Scientist: The target is a bacterial acetyltransferase, and the binder is a nanobody directed at a site made of helices, strands and loops.

Target sequence: MIRSIEPDETSAALALAAATGLFQPHETEVLAQMLSEHFNGETDRQDLWLVDDDDDELVGIAYVAPERMTEGTWNLYLIGIHPDRQRQGRGAALIAHVEQMLAKRGVRVLLVETSGTESFEYVRAFYRQSGYDEEARIREFYTAGVDKIVFRKAIVAPVK

Starting nanobody: EVKLVESGGGLVQPGGSLRLSCAASGFTFDVWLSGWYRQTPGKQRDLVADIFRSGRINYGDSVKGRFTISRDNTKNTVYLQMNSLKPEDTAVYYCARAEFEFNGLHVYWGQGTQVTVSS

How do they fit together?

Colleague: Every structure and binding outcome here is computed rather than measured. Numbering runs sequentially along each chain, without an antibody scheme. Of the nanobody's binding loops, CDR1 rests Trp32 on target Tyr63 and Tyr77, while CDR2 faces the target helix bearing Gln33, Met34 and Glu37. CDR3 reaches across that helix to the strands and loops.

Scientist: Do Arg56 to Ser, Glu101 to His and Asn103 to Gly together favour binding or disfavour it?

Colleague: Neither, the predictions suggest, so the starting nanobody remains the template, our best design so far. In CDR2, Ser56 gives up a salt bridge to target Glu37. In CDR3, His101 still touches target Tyr142, while Gly103 trades a hydrogen bond with target Tyr127 for a backbone one with Glu113. These changes may be minor or may cancel.

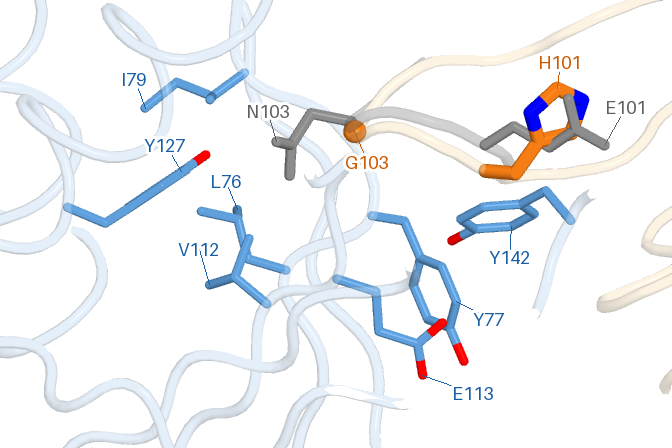
Asn103 to Gly and Glu101 to His, with old side chains gray, new ones orange, and target residues including Glu113, Tyr127 and Tyr142 blue. Only one of the repeated predictions is pictured each time, with dashes for its possible hydrogen bonds; the text follows the consensus of the predictions, so the two can differ.

Scientist: Suppose I say Arg56 to Lys would impair recognition of the target. True?

Colleague: Not true; predicted recognition stays steady, and the template is unchanged. Lysine keeps the positive charge and lies against target Glu37 without the salt bridge, so that bridge seems dispensable here.

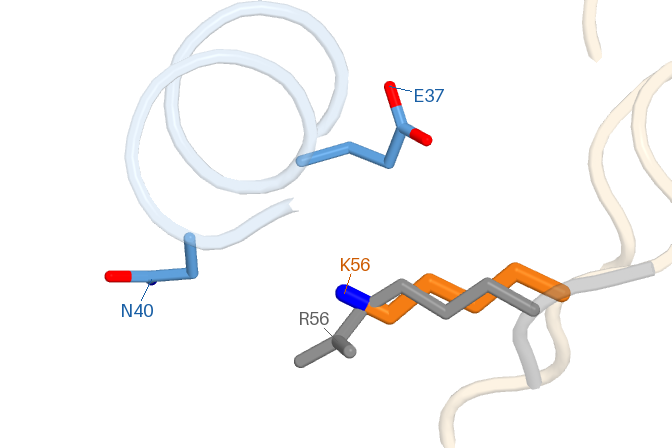
Arg56 to Lys beside target Glu37 and Asn40.

Scientist: Should Asn103 to Leu be avoided?

Colleague: No, it boosts predicted binding, and this design becomes the template. Asparagine hydrogen-bonds to target Tyr127, whereas leucine nestles among target Leu76, Ile79, Val112 and Tyr127, with a backbone hydrogen bond to Ile79. This largely hydrophobic pocket probably suits leucine better than a polar amide. Elsewhere, binder Leu33, Arg45 and Leu105 gain contacts with target Met34, His26 and Leu31, respectively.

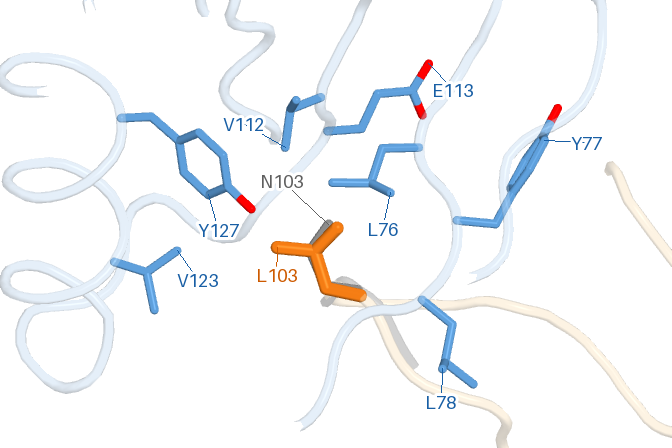
Asn103 to Leu among target Leu76, Val112 and Tyr127.

Scientist: Can you tell me whether Arg53 to Gly, Phe100 to Tyr and Gly104 to Leu damage the interface?

Colleague: Yes, predicted binding suffers badly, with no reliable placement on the target. In the template, Arg53 sits against the like-charged target Arg68, Phe100 lies against target Met34, Tyr63, Tyr77 and Leu78, and Gly104 shares a backbone hydrogen bond with target Tyr77. Burying tyrosine's hydroxyl could be costly, but any of these mutations might be responsible.

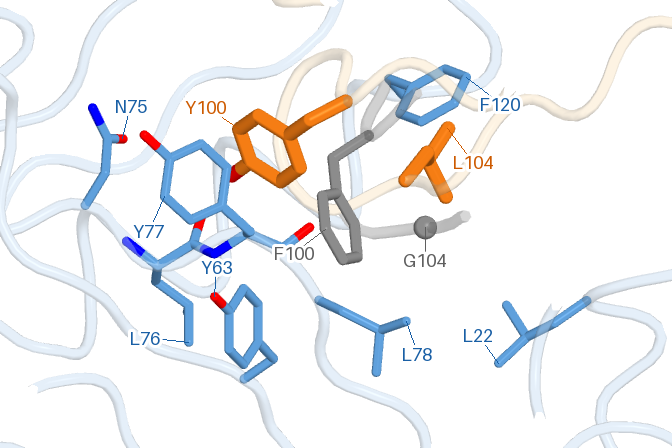
Phe100 to Tyr and Gly104 to Leu, overlaid on the template's pose near target Tyr63, Tyr77 and Leu78.

Scientist: Are Leu103 to Gly and Gly104 to Gln likely to make the binder stickier?

Colleague: No, it is predicted to be far less sticky, and its position becomes uncertain. Glycine would vacate the pocket that Leu103 fills, while glutamine might disturb the neighbouring backbone bond to target Tyr77.

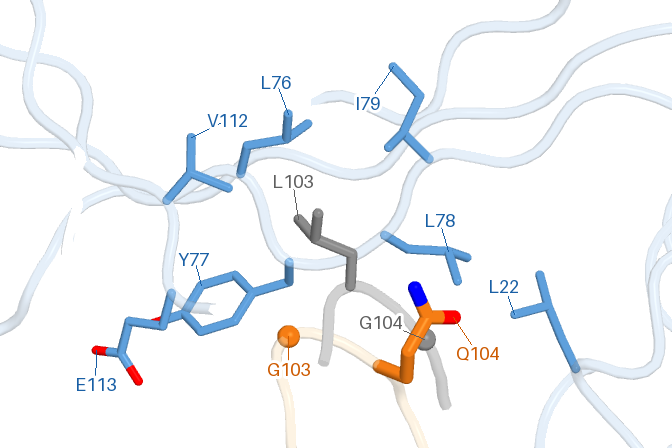
Leu103 to Gly and Gly104 to Gln near target Leu76, Tyr77 and Ile79.

Scientist: Do Leu33 to Phe and Gly104 to Arg leave binding intact?

Colleague: Yes, essentially untouched in the predictions, so the template stays. In CDR1, Phe33 keeps target Val30 but loses Met34. Arg104 replaces the backbone bond to target Tyr77 with hydrogen bonds to the target's Gly21 and Leu22 backbone and a salt bridge to Glu27. Lost framework contacts with target His26 and Glu29 may offset those gains.

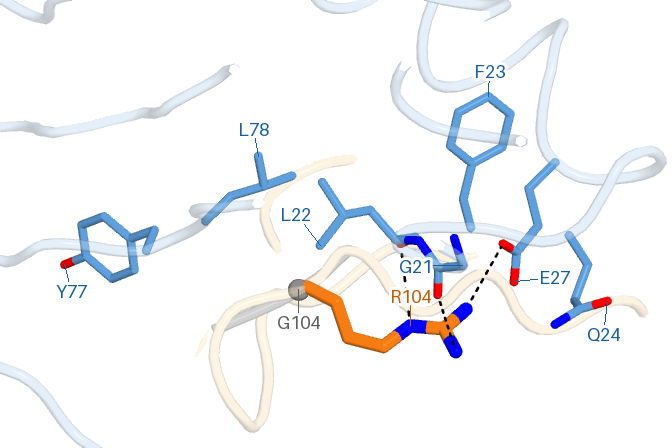
Gly104 to Arg near target Gly21, Leu22 and Glu27.

Scientist: Do Ala98 to Lys and Val107 to Leu favour binding or disfavour it?

Colleague: They strongly disfavour it in the modelling, which finds no convincing complex. In the template's CDR3, Ala98 only grazes target Val30, and Val107 rests on target Glu27 and Val30. Longer side chains may crowd this helix.

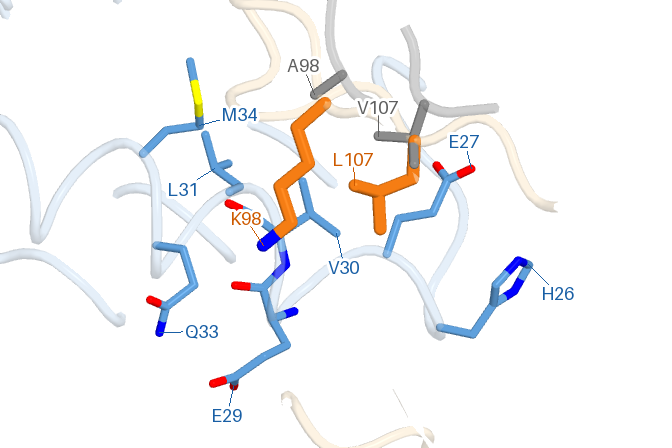
Ala98 to Lys and Val107 to Leu, overlaid on the template's pose near target Glu27 and Val30.

Scientist: Combining Ser54 to Tyr, Ala98 to Thr and Leu103 to Val would impair recognition. True?

Colleague: True, predicted recognition is severely impaired, leaving no trustworthy contacts to inspect. Bulky tyrosine may not reproduce Ser54's hydrogen bond to target Glu37, threonine adds a branch near target Val30, and valine reaches less far into Leu103's pocket. Their effects cannot be separated.

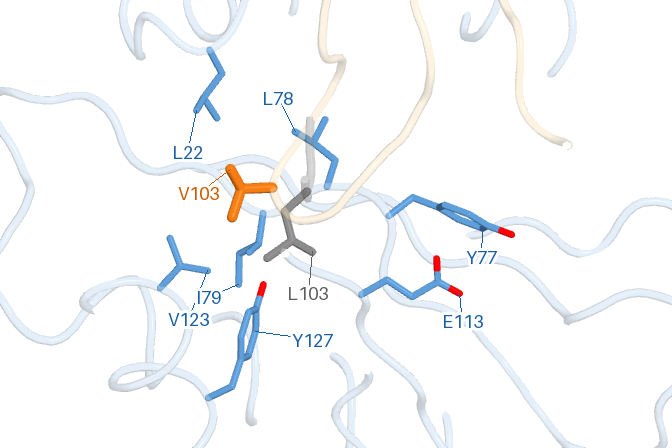
Leu103 to Val near target Ile79, Val123 and Tyr127.

Scientist: Should Phe52 to Met be avoided?

Colleague: On this template, yes: predicted binding drops sharply, with no clear docking position. Phe52 in CDR2 lies across target Gln33, Met34 and Glu37. Its rigid ring may provide support that flexible methionine cannot supply in this setting.

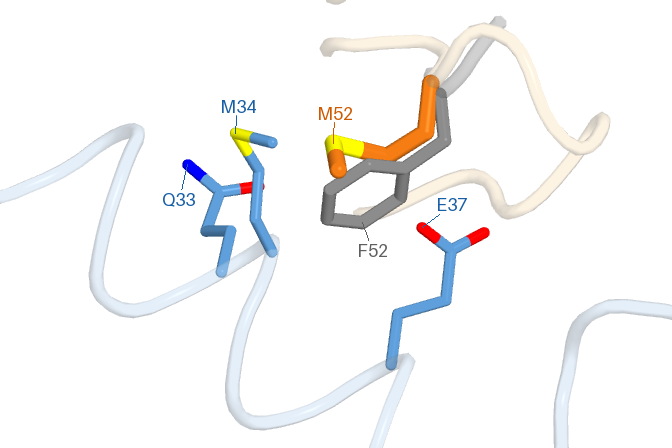
Phe52 to Met beside target Gln33, Met34 and Glu37.

Scientist: Would Arg53 to Gln, Arg56 to Tyr and Phe100 to Tyr damage the interface?

Colleague: Yes, binding is expected to suffer greatly, and no dependable arrangement emerges. The design removes a like-charge pairing with target Arg68, but also the salt bridge to target Glu37, and adds a hydroxyl to the ring that meets target Met34 and Leu78. Tyr100 is again a suspect, though it is not isolated.

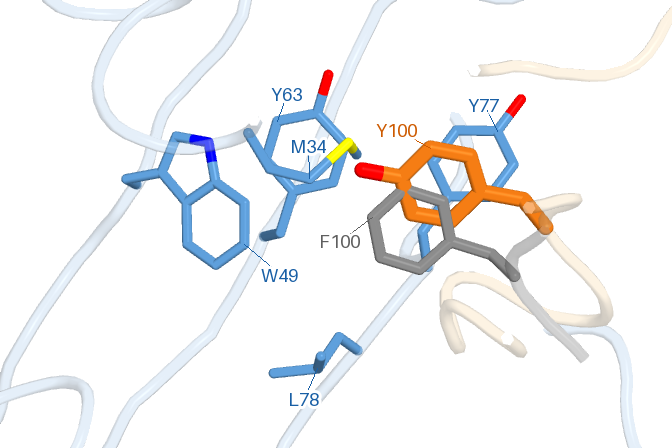
Phe100 to Tyr, overlaid on the template's pose among target Met34, Trp49, Tyr63 and Tyr77.

Scientist: Are Asp50 to Gln, Phe52 to His and Arg56 to Lys likely to make the binder stickier?

Colleague: No, much less sticky by prediction, with its placement unresolved. The template's Asp50 only brushes target Gln33, and Lys56 alone is tolerated beside target Glu37. Suspicion therefore falls on the smaller, more polar histidine against target Met34, though Gln50 could contribute.

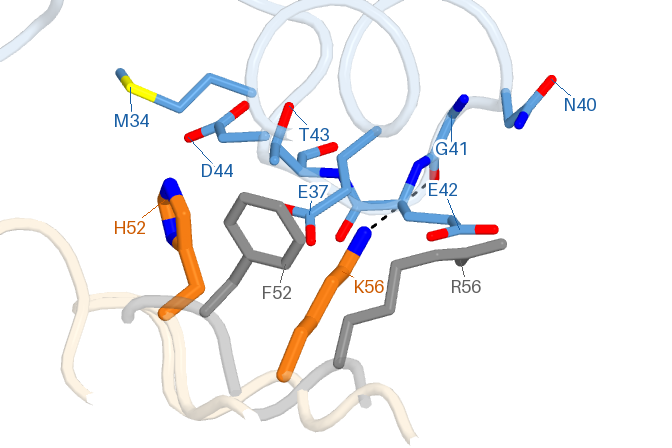
Phe52 to His and Arg56 to Lys near target Met34, Glu37 and Asn40.

Scientist: Do Arg53 to Tyr, Arg56 to Asp and Leu105 to Ile leave binding intact?

Colleague: No, they greatly impair predicted binding, and no credible fit appears. Aspartate would turn attraction to target Glu37 into repulsion. Isoleucine branches earlier and may fit poorly where Leu105 meets target Leu31 and Met34. Tyrosine's effect beside target Arg68 is unclear.

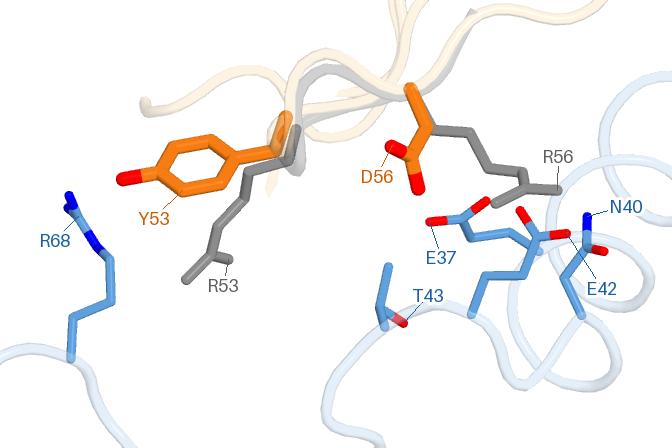
Arg53 to Tyr and Arg56 to Asp, overlaid on the template's pose near target Glu37 and Arg68.

Scientist: Do Leu33 to Phe, Glu101 to Leu and Gly104 to Arg favour binding or disfavour it?

Colleague: They favour it in the predictions, and all three join Leu103 in the template. Glu101 has no stable partner, whereas Leu101 leans on target Tyr142. Phe33 touches target Val30 and exchanges Met34 for Gln33. Position 104 gives up its bond to target Tyr77, touching Leu22 and hydrogen-bonding to the Gly21 backbone instead. Since Phe33 with Arg104 is neutral, Leu101 makes the difference in this combination, plausibly because a nonpolar side chain suits the tyrosine ring.

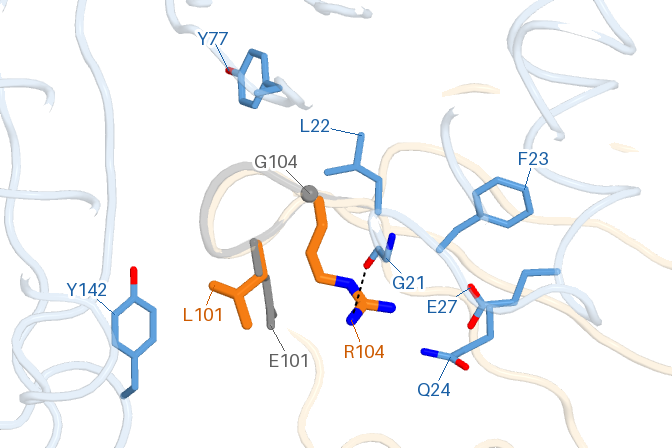
Gly104 to Arg and Glu101 to Leu near target Gly21, Leu22 and Tyr142.

Scientist: Arg53 to Lys, Phe100 to Met and Leu103 to Ile would impair recognition. True?

Colleague: True, modelled recognition is far poorer, without a reliable bound structure. Lysine retains the charge near target Arg68, but methionine removes the ring against target Tyr63 and Tyr77, and isoleucine changes the shape offered to target Leu76 and Val112. Hydrophobicity alone may not be enough.

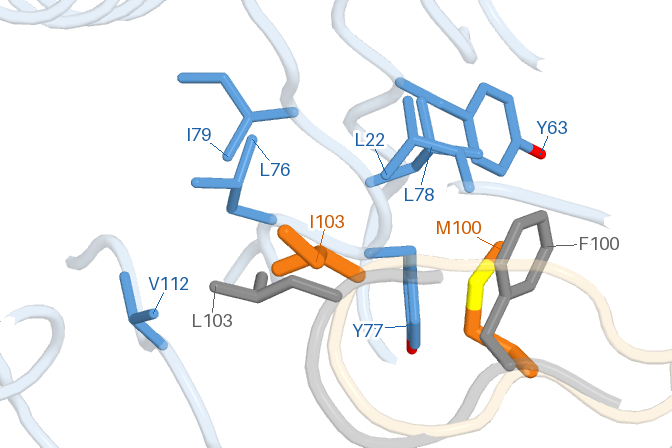
Leu103 to Ile and Phe100 to Met, overlaid on the template's pose near target Tyr63, Leu76 and Val112.

Scientist: Should Phe52 to Met with Glu99 to Ile be avoided?

Colleague: No, the pair boosts predicted binding and enters the template. Met52 keeps target Met34 and Glu37 but releases Gln33. Binder Phe33 gains target Met34, and Arg104 swaps its bond to target Gly21 for a salt bridge to Glu27. Neither residue at 99 in CDR3 steadily touches the target, so contacts don't readily explain why methionine now fares well. Ile99 or the intervening mutations may change how the loops sit.

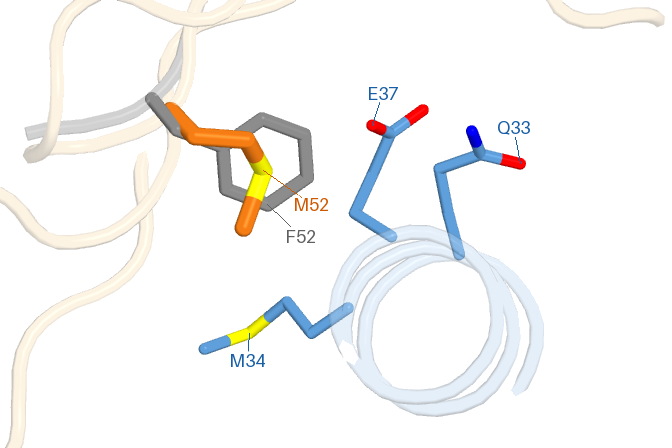
Phe52 to Met against target Gln33, Met34 and Glu37.

Scientist: Can you tell me whether Val107 to Asn damages the interface?

Colleague: Yes, predicted binding suffers heavily, so valine stays. Asparagine still touches target Glu27, but loses the backbone hydrogen bond to it and the contact with Val30. Binder Phe33 and Asp50 also lose contacts on that helix, despite gains elsewhere. A polar amide probably makes a poor partner for target Val30.

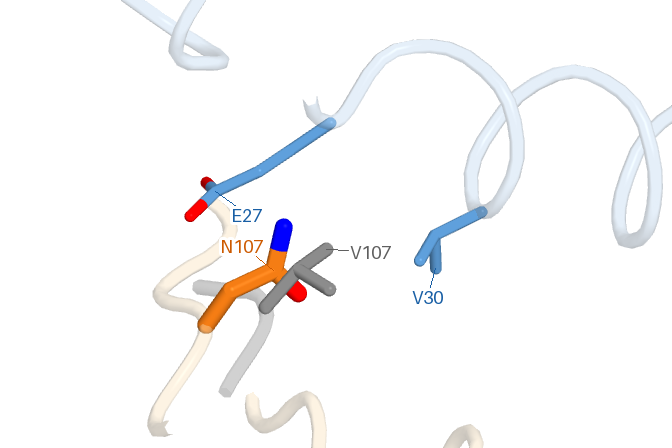
Val107 to Asn beside target Glu27 and Val30.

Scientist: Which design is best overall?

Colleague: The one carrying Leu33 to Phe, Phe52 to Met, Glu99 to Ile, Glu101 to Leu, Asn103 to Leu and Gly104 to Arg. Its predicted binding is far better than the starting nanobody's, though confidence in its interface is moderate.

Final sequence: EVKLVESGGGLVQPGGSLRLSCAASGFTFDVWFSGWYRQTPGKQRDLVADIMRSGRINYGDSVKGRFTISRDNTKNTVYLQMNSLKPEDTAVYYCARAIFLFLRLHVYWGQGTQVTVSS

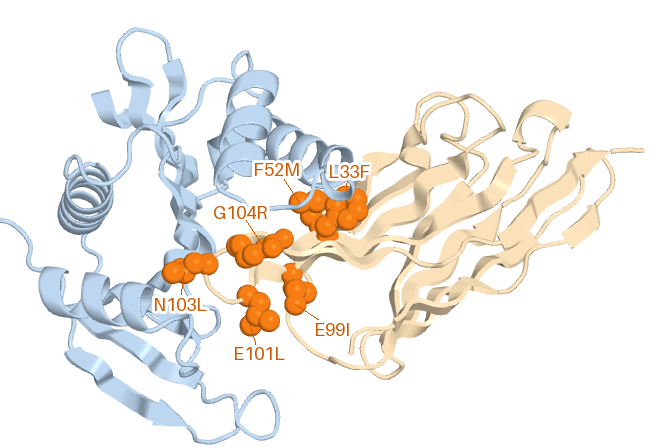
The final complex, with the target pale blue, the binder pale orange and side chains that differ from the start as orange spheres.

Scientist: What does this target want from a binder?

Colleague: The predictions favour a hydrophobic, well-fitted CDR3. The clearest evidence supports leucine at 103 in the pocket of target Leu76, Val112 and Tyr127, leucine at 101 against target Tyr142, and valine at 107 against target Val30. Binder Phe100, Phe102 and Leu105 supply further packing, though their individual contributions are untested. Arg104 is accommodated near target Glu27. Along the helix, binder position 52 suits phenylalanine, or methionine in the final combination, while 56 accepts arginine or lysine.

They disfavour asparagine at 107 and, less conclusively because the mutations come in groups, replacing Phe100, shortening or reshaping Leu103, enlarging Ala98, or putting an acid at 56 opposite target Glu37. Even a modest hydrophobic swap needs judging in the design that will carry it.